Q: The target is the toxin HigB-2: MKLVIEPVPEFEKDITKLSKKYKNLKKDLDTALKVLQVEPTNESRSKRISGLGENVVAPIYKLRKFYSEDFKGKGSSSGFRLIYAFINDKIILIEIYHKNKQEVEDRERIKKYFSSKSNNCLIKK
The starting nanobody is: EVQLVESGGGLVQTGDSLRLSCAASGSVTPDSPFAWFRQAPGKQRELVARVKKDGRAEYADFAKVRFTISRDTAKQTVYLQMSSLRPEDTAVYYCAVISSRKAYWGQGTQVTVSS

Folding the sequences together gives this model.
């Protein structure tokens, strides 16, 4: 089993729900993750999320350049947003959504796993 | 389309040095991002080193002192120079490159470090 990338449980629910409408999503995500492993913080594709407060102990990013077969003709502007942490040379997948259904990332989910005050924080002190 | 072939692995002793090569065929530009990963049996694959599009290198903590990532653009080849090898460096080493918004991964080369 070769894993550099680990999803949080709610991410799996996001994928299941979105895949009902977007049949190529799992394949398109796999393609994006292969790139992300080599270049996790490229500013042309991802932006660091600010405003999460001082207790969030990992850098959190939003990938906005996401190609999808379900949005042919849009190139990397599919409208999907992938939220992830990149820390300790690992990528932790937090959330995926489409901009038509959700405008901003779920910040409470981020804090659940990355706030130093959370019992579920994945980052050791 | 890009194909990557790693080479230079083998059986060595603790303290030895080894240089891994990753030769690319196809369309790779001088600023294509590269990375080396490794995976030991029963463990997750982990980053060893990467070179970003701007040319800066990043290293995992275990590699910062002992390993050097480099590139020869004329040969379309990426290297990982490993020194002071230890048994815990035993793993399959993989290279990866981004070209034309796609990532290409090699099949890996085995490095085994005996005591």
């Amino acid at each position: 089993m070769k894993l550099v990338i680990e999803p949080v449980p709610e991410f799996e629910k996001d994928i299941t729900k979105l895949s009902k409408k977007y049949k190529n999503l799992k394949k398109d995500l796999d393609t994006a993750l292969k790139v992300l492993q080599v270049e996790p913080t490229n500013e042309s594709r991802s932006k660091r999320i600010s405003g999460l407060g001082e207790n969030v102990v990992a850098p959190i990013y939003k990938l906005r350049k996401f190609y999808s077969e379900d949005f042919k003709g849009k190139g990397s502007s599919s409208g999907f947003r992938l939220i992830y942490a990149f820390i300790n040379d690992k990528i932790i997948l937090i959330e995926i959504y489409h901009k038509n259904k959700q405008e901003v990332e779920d910040r409470e989910r981020i804090k659940k796993y990355f706030s130093s005050k959370s019992n579920n924080c994945l980052i050791k002190k | 389309e890009v194909q990557l072939v790693e080479s230079g692995g083998g059986l060595v002793q603790t303290g030895d040095s080894l240089r891994l090569s990753c030769a690319a065929s196809g369309s790779v530009t001088p600023d294509s991002p590269f990375a080396w990963f490794r995976q030991a049996p029963g463990k997750q694959r982990e980053l060893v080193a990467r070179v970003k599009k701007d040319g800066r290198a990043e290293y995992a903590d275990f590699a910062k002192v002992r390993f050097t990532i480099s590139r020869d653009t004329a040969k379309q080849t990426v290297y990982l120079q490993m020194s002071s090898l230890r048994p815990e460096d035993t793993a399959v080493y993989y290279c990866a490159v981004i070209s034309s918004r796609k990532a290409y991964w090699g099949q890996g080369t085995q490095v085994t470090v005996s005591s």
Where do they meet?

A: The site centres on the toxin's helical Lys34, Val35, Gln37 and Val38 and the following loop, beginning at Glu39. Binder CDR3 and framework residues cover the helix, while CDR1 and CDR2 reach the loop. All structures and binding effects here are computed, not measured, and may be mistaken. Numbering is sequential along each chain, and the parent is the best design so far.

Q: Would swapping the parent for Pro33→Thr + Ala57→Thr + Glu58→Lys improve predicted binding?

A: No, a setback. Pro33, in CDR1, rests against target Glu39, while the two CDR2 residues have no steady contact. The variant has no reliable placement, and the blame cannot be divided.

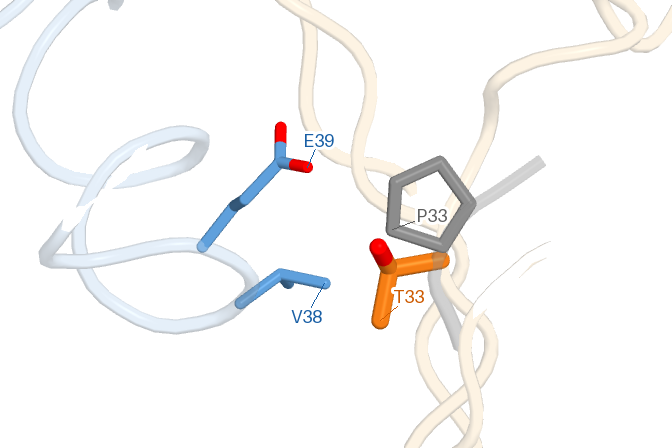
Pro33→Thr overlaid on the parent's pose near target Val38 and Glu39, with the old side chain gray, the new orange and the target blue. Only one of the repeated predictions is pictured each time, with dashes for its possible hydrogen bonds; the text counts only contacts that most of the models share.

Q: Is predicted binding preserved, improved or reduced by Arg50→Gly?

A: Reduced. This CDR2 arginine hydrogen-bonds to the backbone of target Gln37 and Val38 and lies against Pro40. Glycine has no side chain to do either, and the pose becomes uncertain.

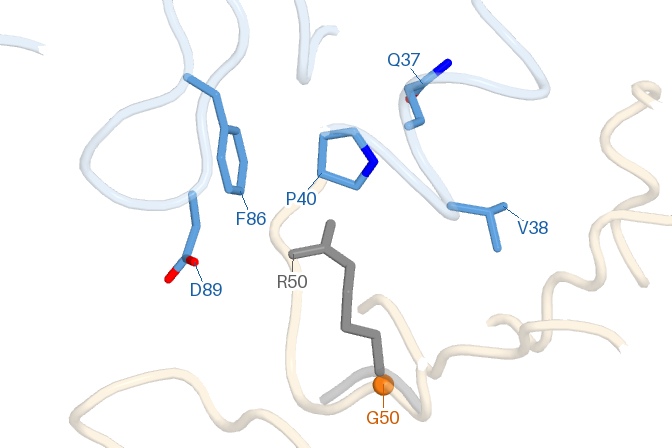
Arg50→Gly overlaid on the parent's pose near target Gln37, Val38 and Pro40.

Q: Would ordering Ile98→Arg be expected to give me a better binder?

A: No, a worse one, with no clear docking. Ile98, in CDR3, sits on target Val35, Val38 and Glu39. A long, charged side chain probably suits those valines poorly.

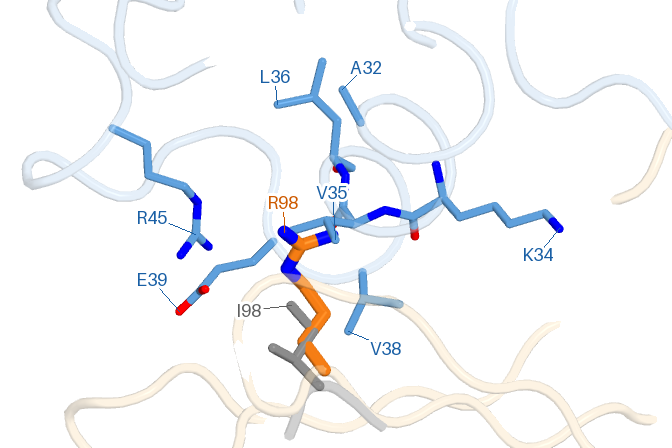
Ile98→Arg overlaid on the parent's pose near target Val35, Val38 and Glu39.

Q: Judge Phe34→Leu: does predicted binding drop?

A: Yes, it drops, and the placement becomes doubtful. Phe34, in CDR1, only grazes target Val38, which hardly explains this. The ring may support the nanobody's own structure.

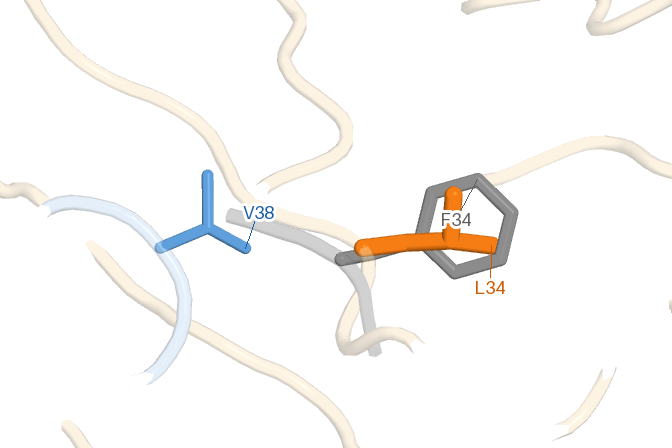
Phe34→Leu overlaid on the parent's pose near target Val38.

Q: Should Arg50→Lys count as a predicted downgrade?

A: Yes, a downgrade, without a dependable pose. Lysine keeps the charge, so the target backbone seems to need arginine's reach and its broad group of hydrogen-bond donors.

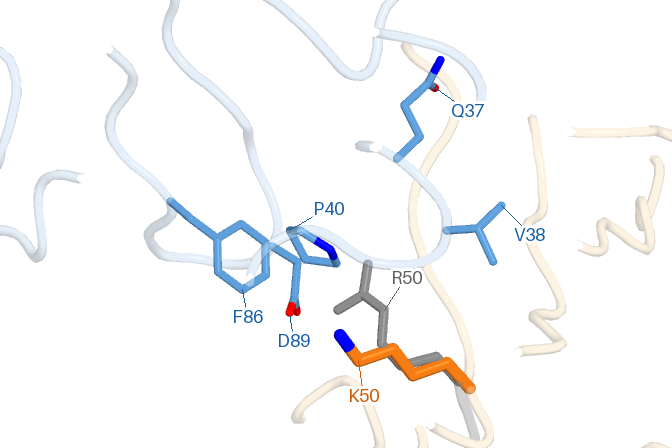
Arg50→Lys overlaid on the parent's pose near target Gln37, Val38 and Pro40.

Q: Would switching to Ser100→Gly + Arg101→Tyr improve predicted binding?

A: Yes, a large improvement, and this becomes the parent. In CDR3, Arg101 only brushes target Val35, whereas tyrosine lies against target Thr31 and Tyr67. Position 100 has no steady contact either way. Binder Arg50 gains a salt bridge to target Asp89, and binder Lys53 a backbone hydrogen bond with target Glu39. The ring plausibly helps, though glycine may also let the loop adjust.

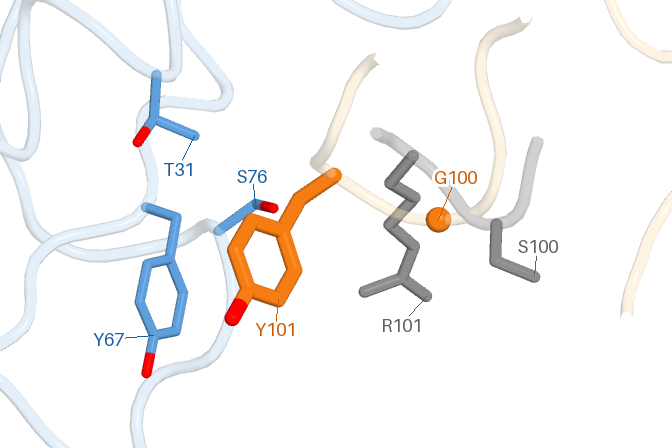
Ser100→Gly + Arg101→Tyr with target Thr31, Tyr67 and Ser76.

Q: Does Phe34→Tyr + Ala96→Pro + Tyr101→Asn preserve, improve or reduce modelled binding?

A: It reduces it sharply. Tyr34 loses its light touch on target Val38, which Pro96 now presses against. Asn101 keeps target Tyr67 and hydrogen-bonds to Ser76, but leaves Thr31. The nanobody shifts, its Asp31 pairing with target Arg45 while its Arg50 loses both bonds to the target backbone. The new contacts apparently cannot compensate.

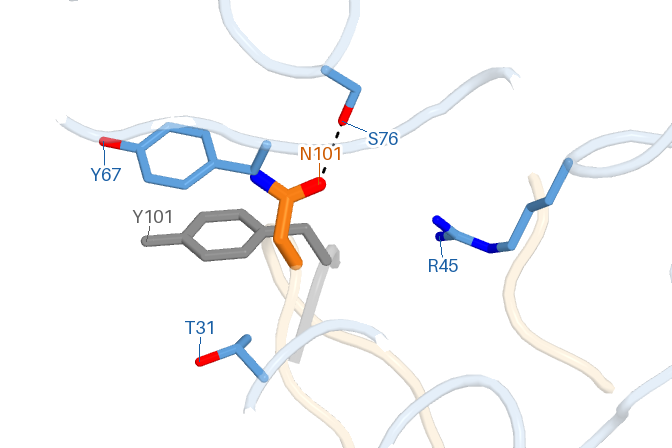
Tyr101→Asn with target Thr31, Tyr67 and Ser76.

Q: If I order Ile98→Met, should I expect a better binder?

A: No, a much worse one, with no convincing pose. Methionine is hydrophobic too, so target Val35 and Val38 may prefer a compact, branched partner to a long, flexible one.

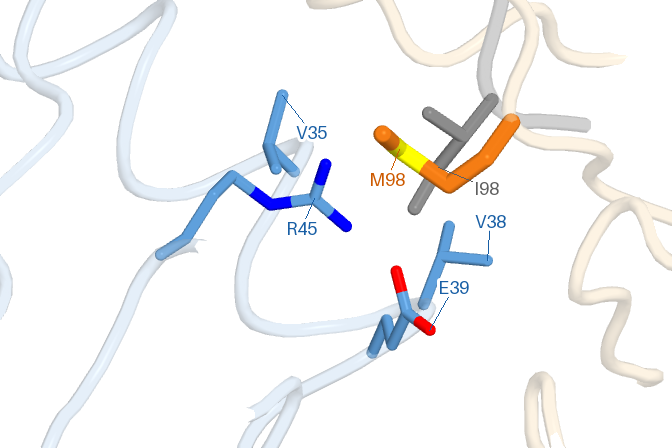
Ile98→Met with target Val35, Val38 and Glu39.

Q: With Ile98→Val, does computed binding drop?

A: Yes, it drops. Valine still covers target Val35 and Val38, but binder Lys53 loses its backbone bond with target Glu39. Having one carbon fewer may loosen the fit.

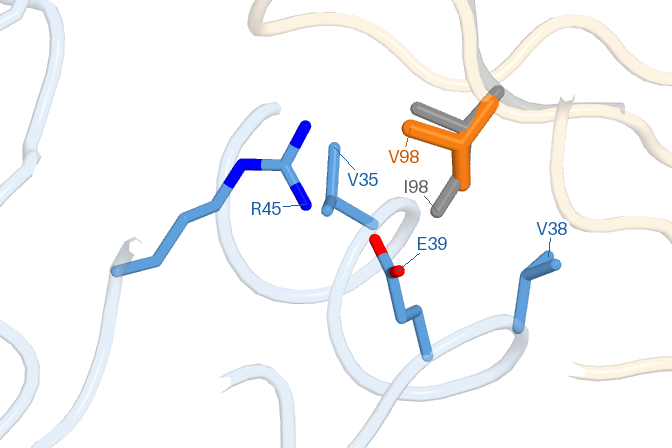
Ile98→Val with target Val35, Val38 and Glu39.

Q: Is Pro33→Leu + Ile98→Thr + Ala103→Glu a predicted downgrade?

A: Yes, a steep one, and the docking is unresolved. Leucine brings bulk beside target Glu39, threonine puts a hydroxyl by the two valines, and glutamate replaces a small CDR3 residue nestled against target Lys34 and Val35. Any could be responsible.

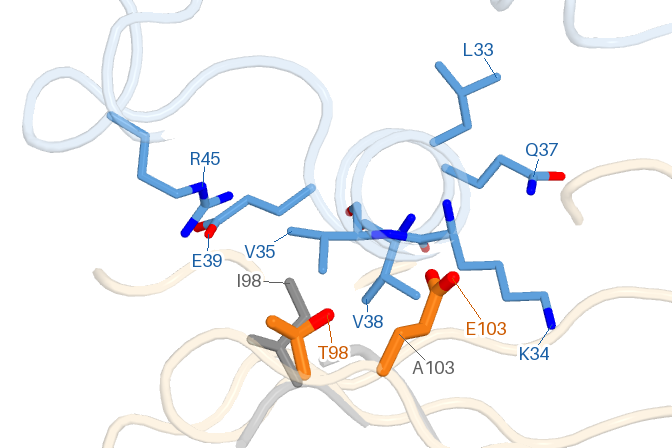
Ile98→Thr + Ala103→Glu overlaid on the parent's pose near target Lys34, Val35 and Val38.

Q: Would trading the parent for Arg50→Val improve predicted binding?

A: No, a major setback, with no trustworthy placement. Valine can supply neither the hydrogen bonds to the target backbone nor the salt bridge to target Asp89. Like glycine and lysine, it cannot stand in for arginine.

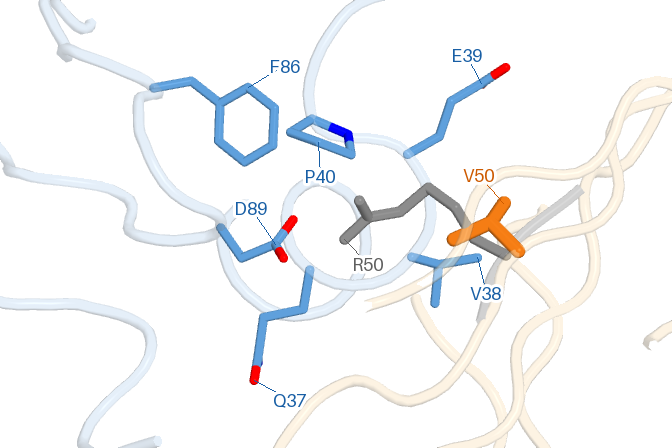
Arg50→Val overlaid on the parent's pose near target Gln37, Val38 and Asp89.

Q: Is expected binding preserved, improved or reduced after Ala96→Met?

A: Greatly reduced, and the pose is unsettled. Ala96, at the base of CDR3, just reaches target Val38. There is probably too little room for methionine.

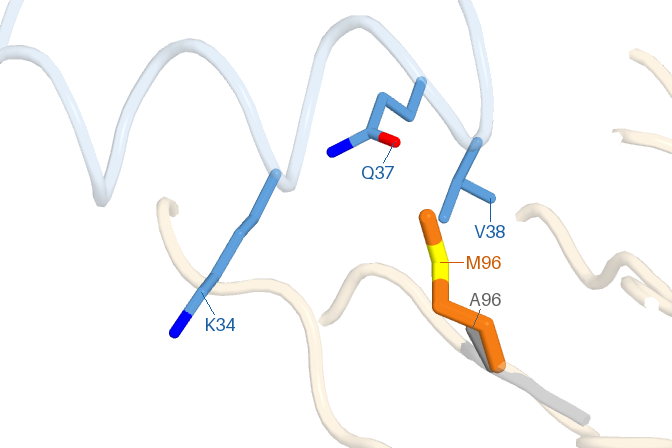
Ala96→Met overlaid on the parent's pose near target Lys34, Gln37 and Val38.

Q: Would ordering Pro33→Thr alone give me a better predicted binder?

A: Yes, a better binder, and the new parent. Threonine keeps proline's contact with target Glu39 and adds a hydrogen bond to it. Binder Lys52 and Arg56 gain salt bridges to target Glu43. Binder Arg50 moves against target Glu39, leaving Gln37 and Pro40, and binder Phe37 also leaves Gln37. The first design included this substitution, so its setback presumably reflects the companion changes or the different parent.

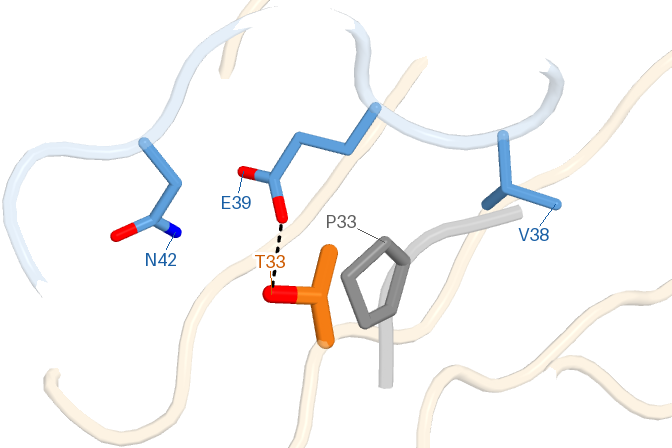
Pro33→Thr with target Val38, Glu39 and Asn42.

Q: Judge Lys52→Arg + Ile98→Val + Lys102→Phe: does predicted binding fall?

A: No, it climbs, and all three carry forward. Arg52 keeps the bridge to target Glu43, adds one to Glu39 and touches Asn42. Val98 holds target Val35, Val38 and Arg45 but releases Glu39. Phe102 settles on target Thr31 and Tyr67, where lysine makes little contact. Binder Tyr101 leaves Thr31 for target Lys65 and Phe66 and bonds to Ser76's backbone. None earns sole credit, and valine, unfavorable alone earlier, may simply be tolerated.

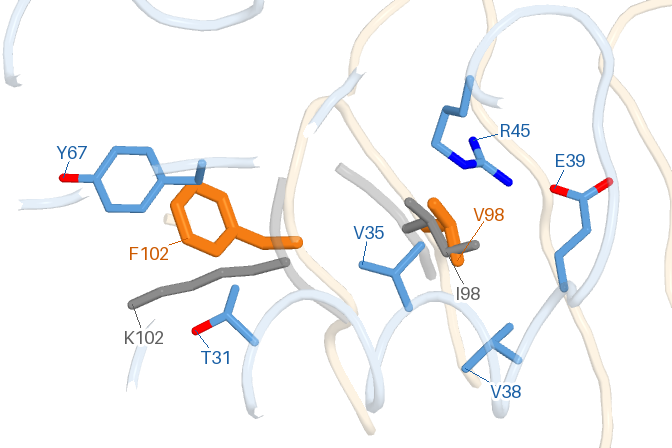
Ile98→Val + Lys102→Phe with target Thr31, Val35, Val38 and Tyr67.

Q: Should Thr33→Tyr + Tyr101→Val be considered a downgrade in the predictions?

A: Yes, a severe one, lacking a credible pose. Tyrosine may be too bulky to reproduce threonine's bond to target Glu39. Valine is unlikely to span target Lys65, Phe66 and Tyr67, and has no hydroxyl for the backbone of Gly75 and Ser76. The effects cannot be separated.

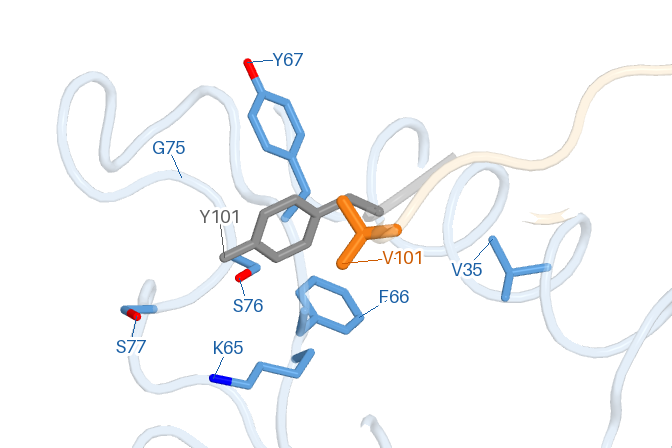
Tyr101→Val with target Lys65, Phe66, Tyr67, Gly75 and Ser76.

Q: Would adopting Asp31→Tyr + Phe102→Tyr improve modelled binding?

A: No, a setback. In CDR1, position 31 trades faint contacts with target Ser44 and Lys65 for an equally faint one with target Arg45. Tyr102 keeps target Thr31 but loses Tyr67, perhaps because its hydroxyl displaces the ring. Either change could contribute.

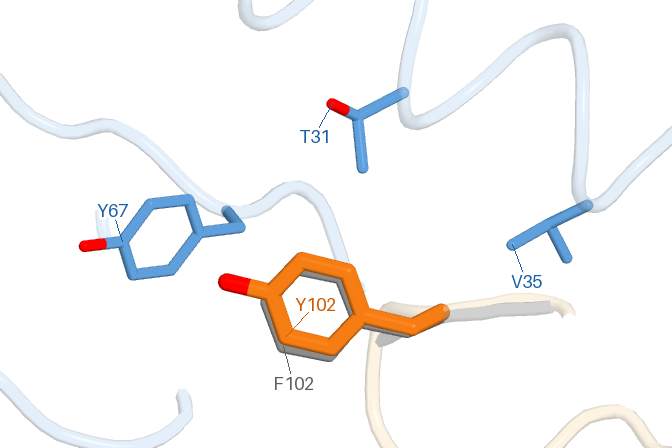
Phe102→Tyr with target Thr31, Val35 and Tyr67.

Q: Does Asp31→Thr + Arg52→Gly leave predicted binding preserved, improved or reduced?

A: Reduced. Neither new residue contacts the target steadily. Arg52's bridges to target Glu39 and Glu43 disappear, as does binder Arg56's bridge to Glu43. That loss probably matters more than Asp31's marginal contacts.

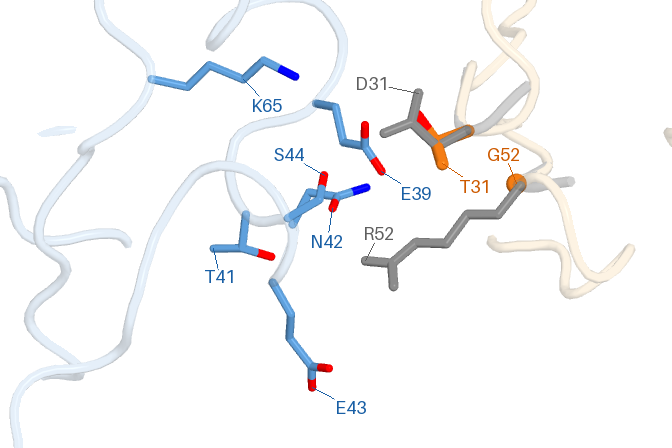
Asp31→Thr + Arg52→Gly with target Glu39, Asn42, Glu43 and Lys65.

Q: Which design comes out best overall?

A: The one carrying Pro33→Thr + Lys52→Arg + Ile98→Val + Ser100→Gly + Arg101→Tyr + Lys102→Phe. It is predicted to bind far better than the start, with a confidently modelled interface.

Its sequence is: EVQLVESGGGLVQTGDSLRLSCAASGSVTPDSTFAWFRQAPGKQRELVARVRKDGRAEYADFAKVRFTISRDTAKQTVYLQMSSLRPEDTAVYYCAVVSGYFAYWGQGTQVTVSS

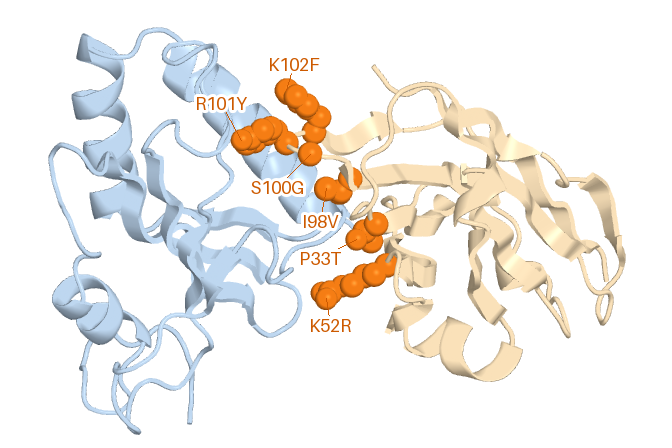
The final complex, with the target pale blue, the binder pale orange and side chains differing from the start as orange spheres.

Q: What does this target want from a binder?

A: Over the toxin's Val35 and Val38, the predictions favor compact hydrophobic residues: isoleucine or, in the final setting, valine at binder position 98, with alanines at 96 and 103. Along the acidic loop they favor hydrogen-bond donors and positive charge: binder Thr33 for target Glu39, Arg50 for the backbone of target Val38, and Arg52 and Arg56 for target Glu43, with Arg52 also reaching Glu39. Around target Tyr67 they favor aromatic rings, binder Tyr101 and Phe102, though neither is tested alone.

They disfavor replacing binder Arg50, even with lysine, exchanging Phe34 for leucine, and putting long side chains at 96 or 98. Designs that put bulk at 33 or strip the large side chain from 52 or 101 also fare worse in the predictions, although each contains other substitutions too.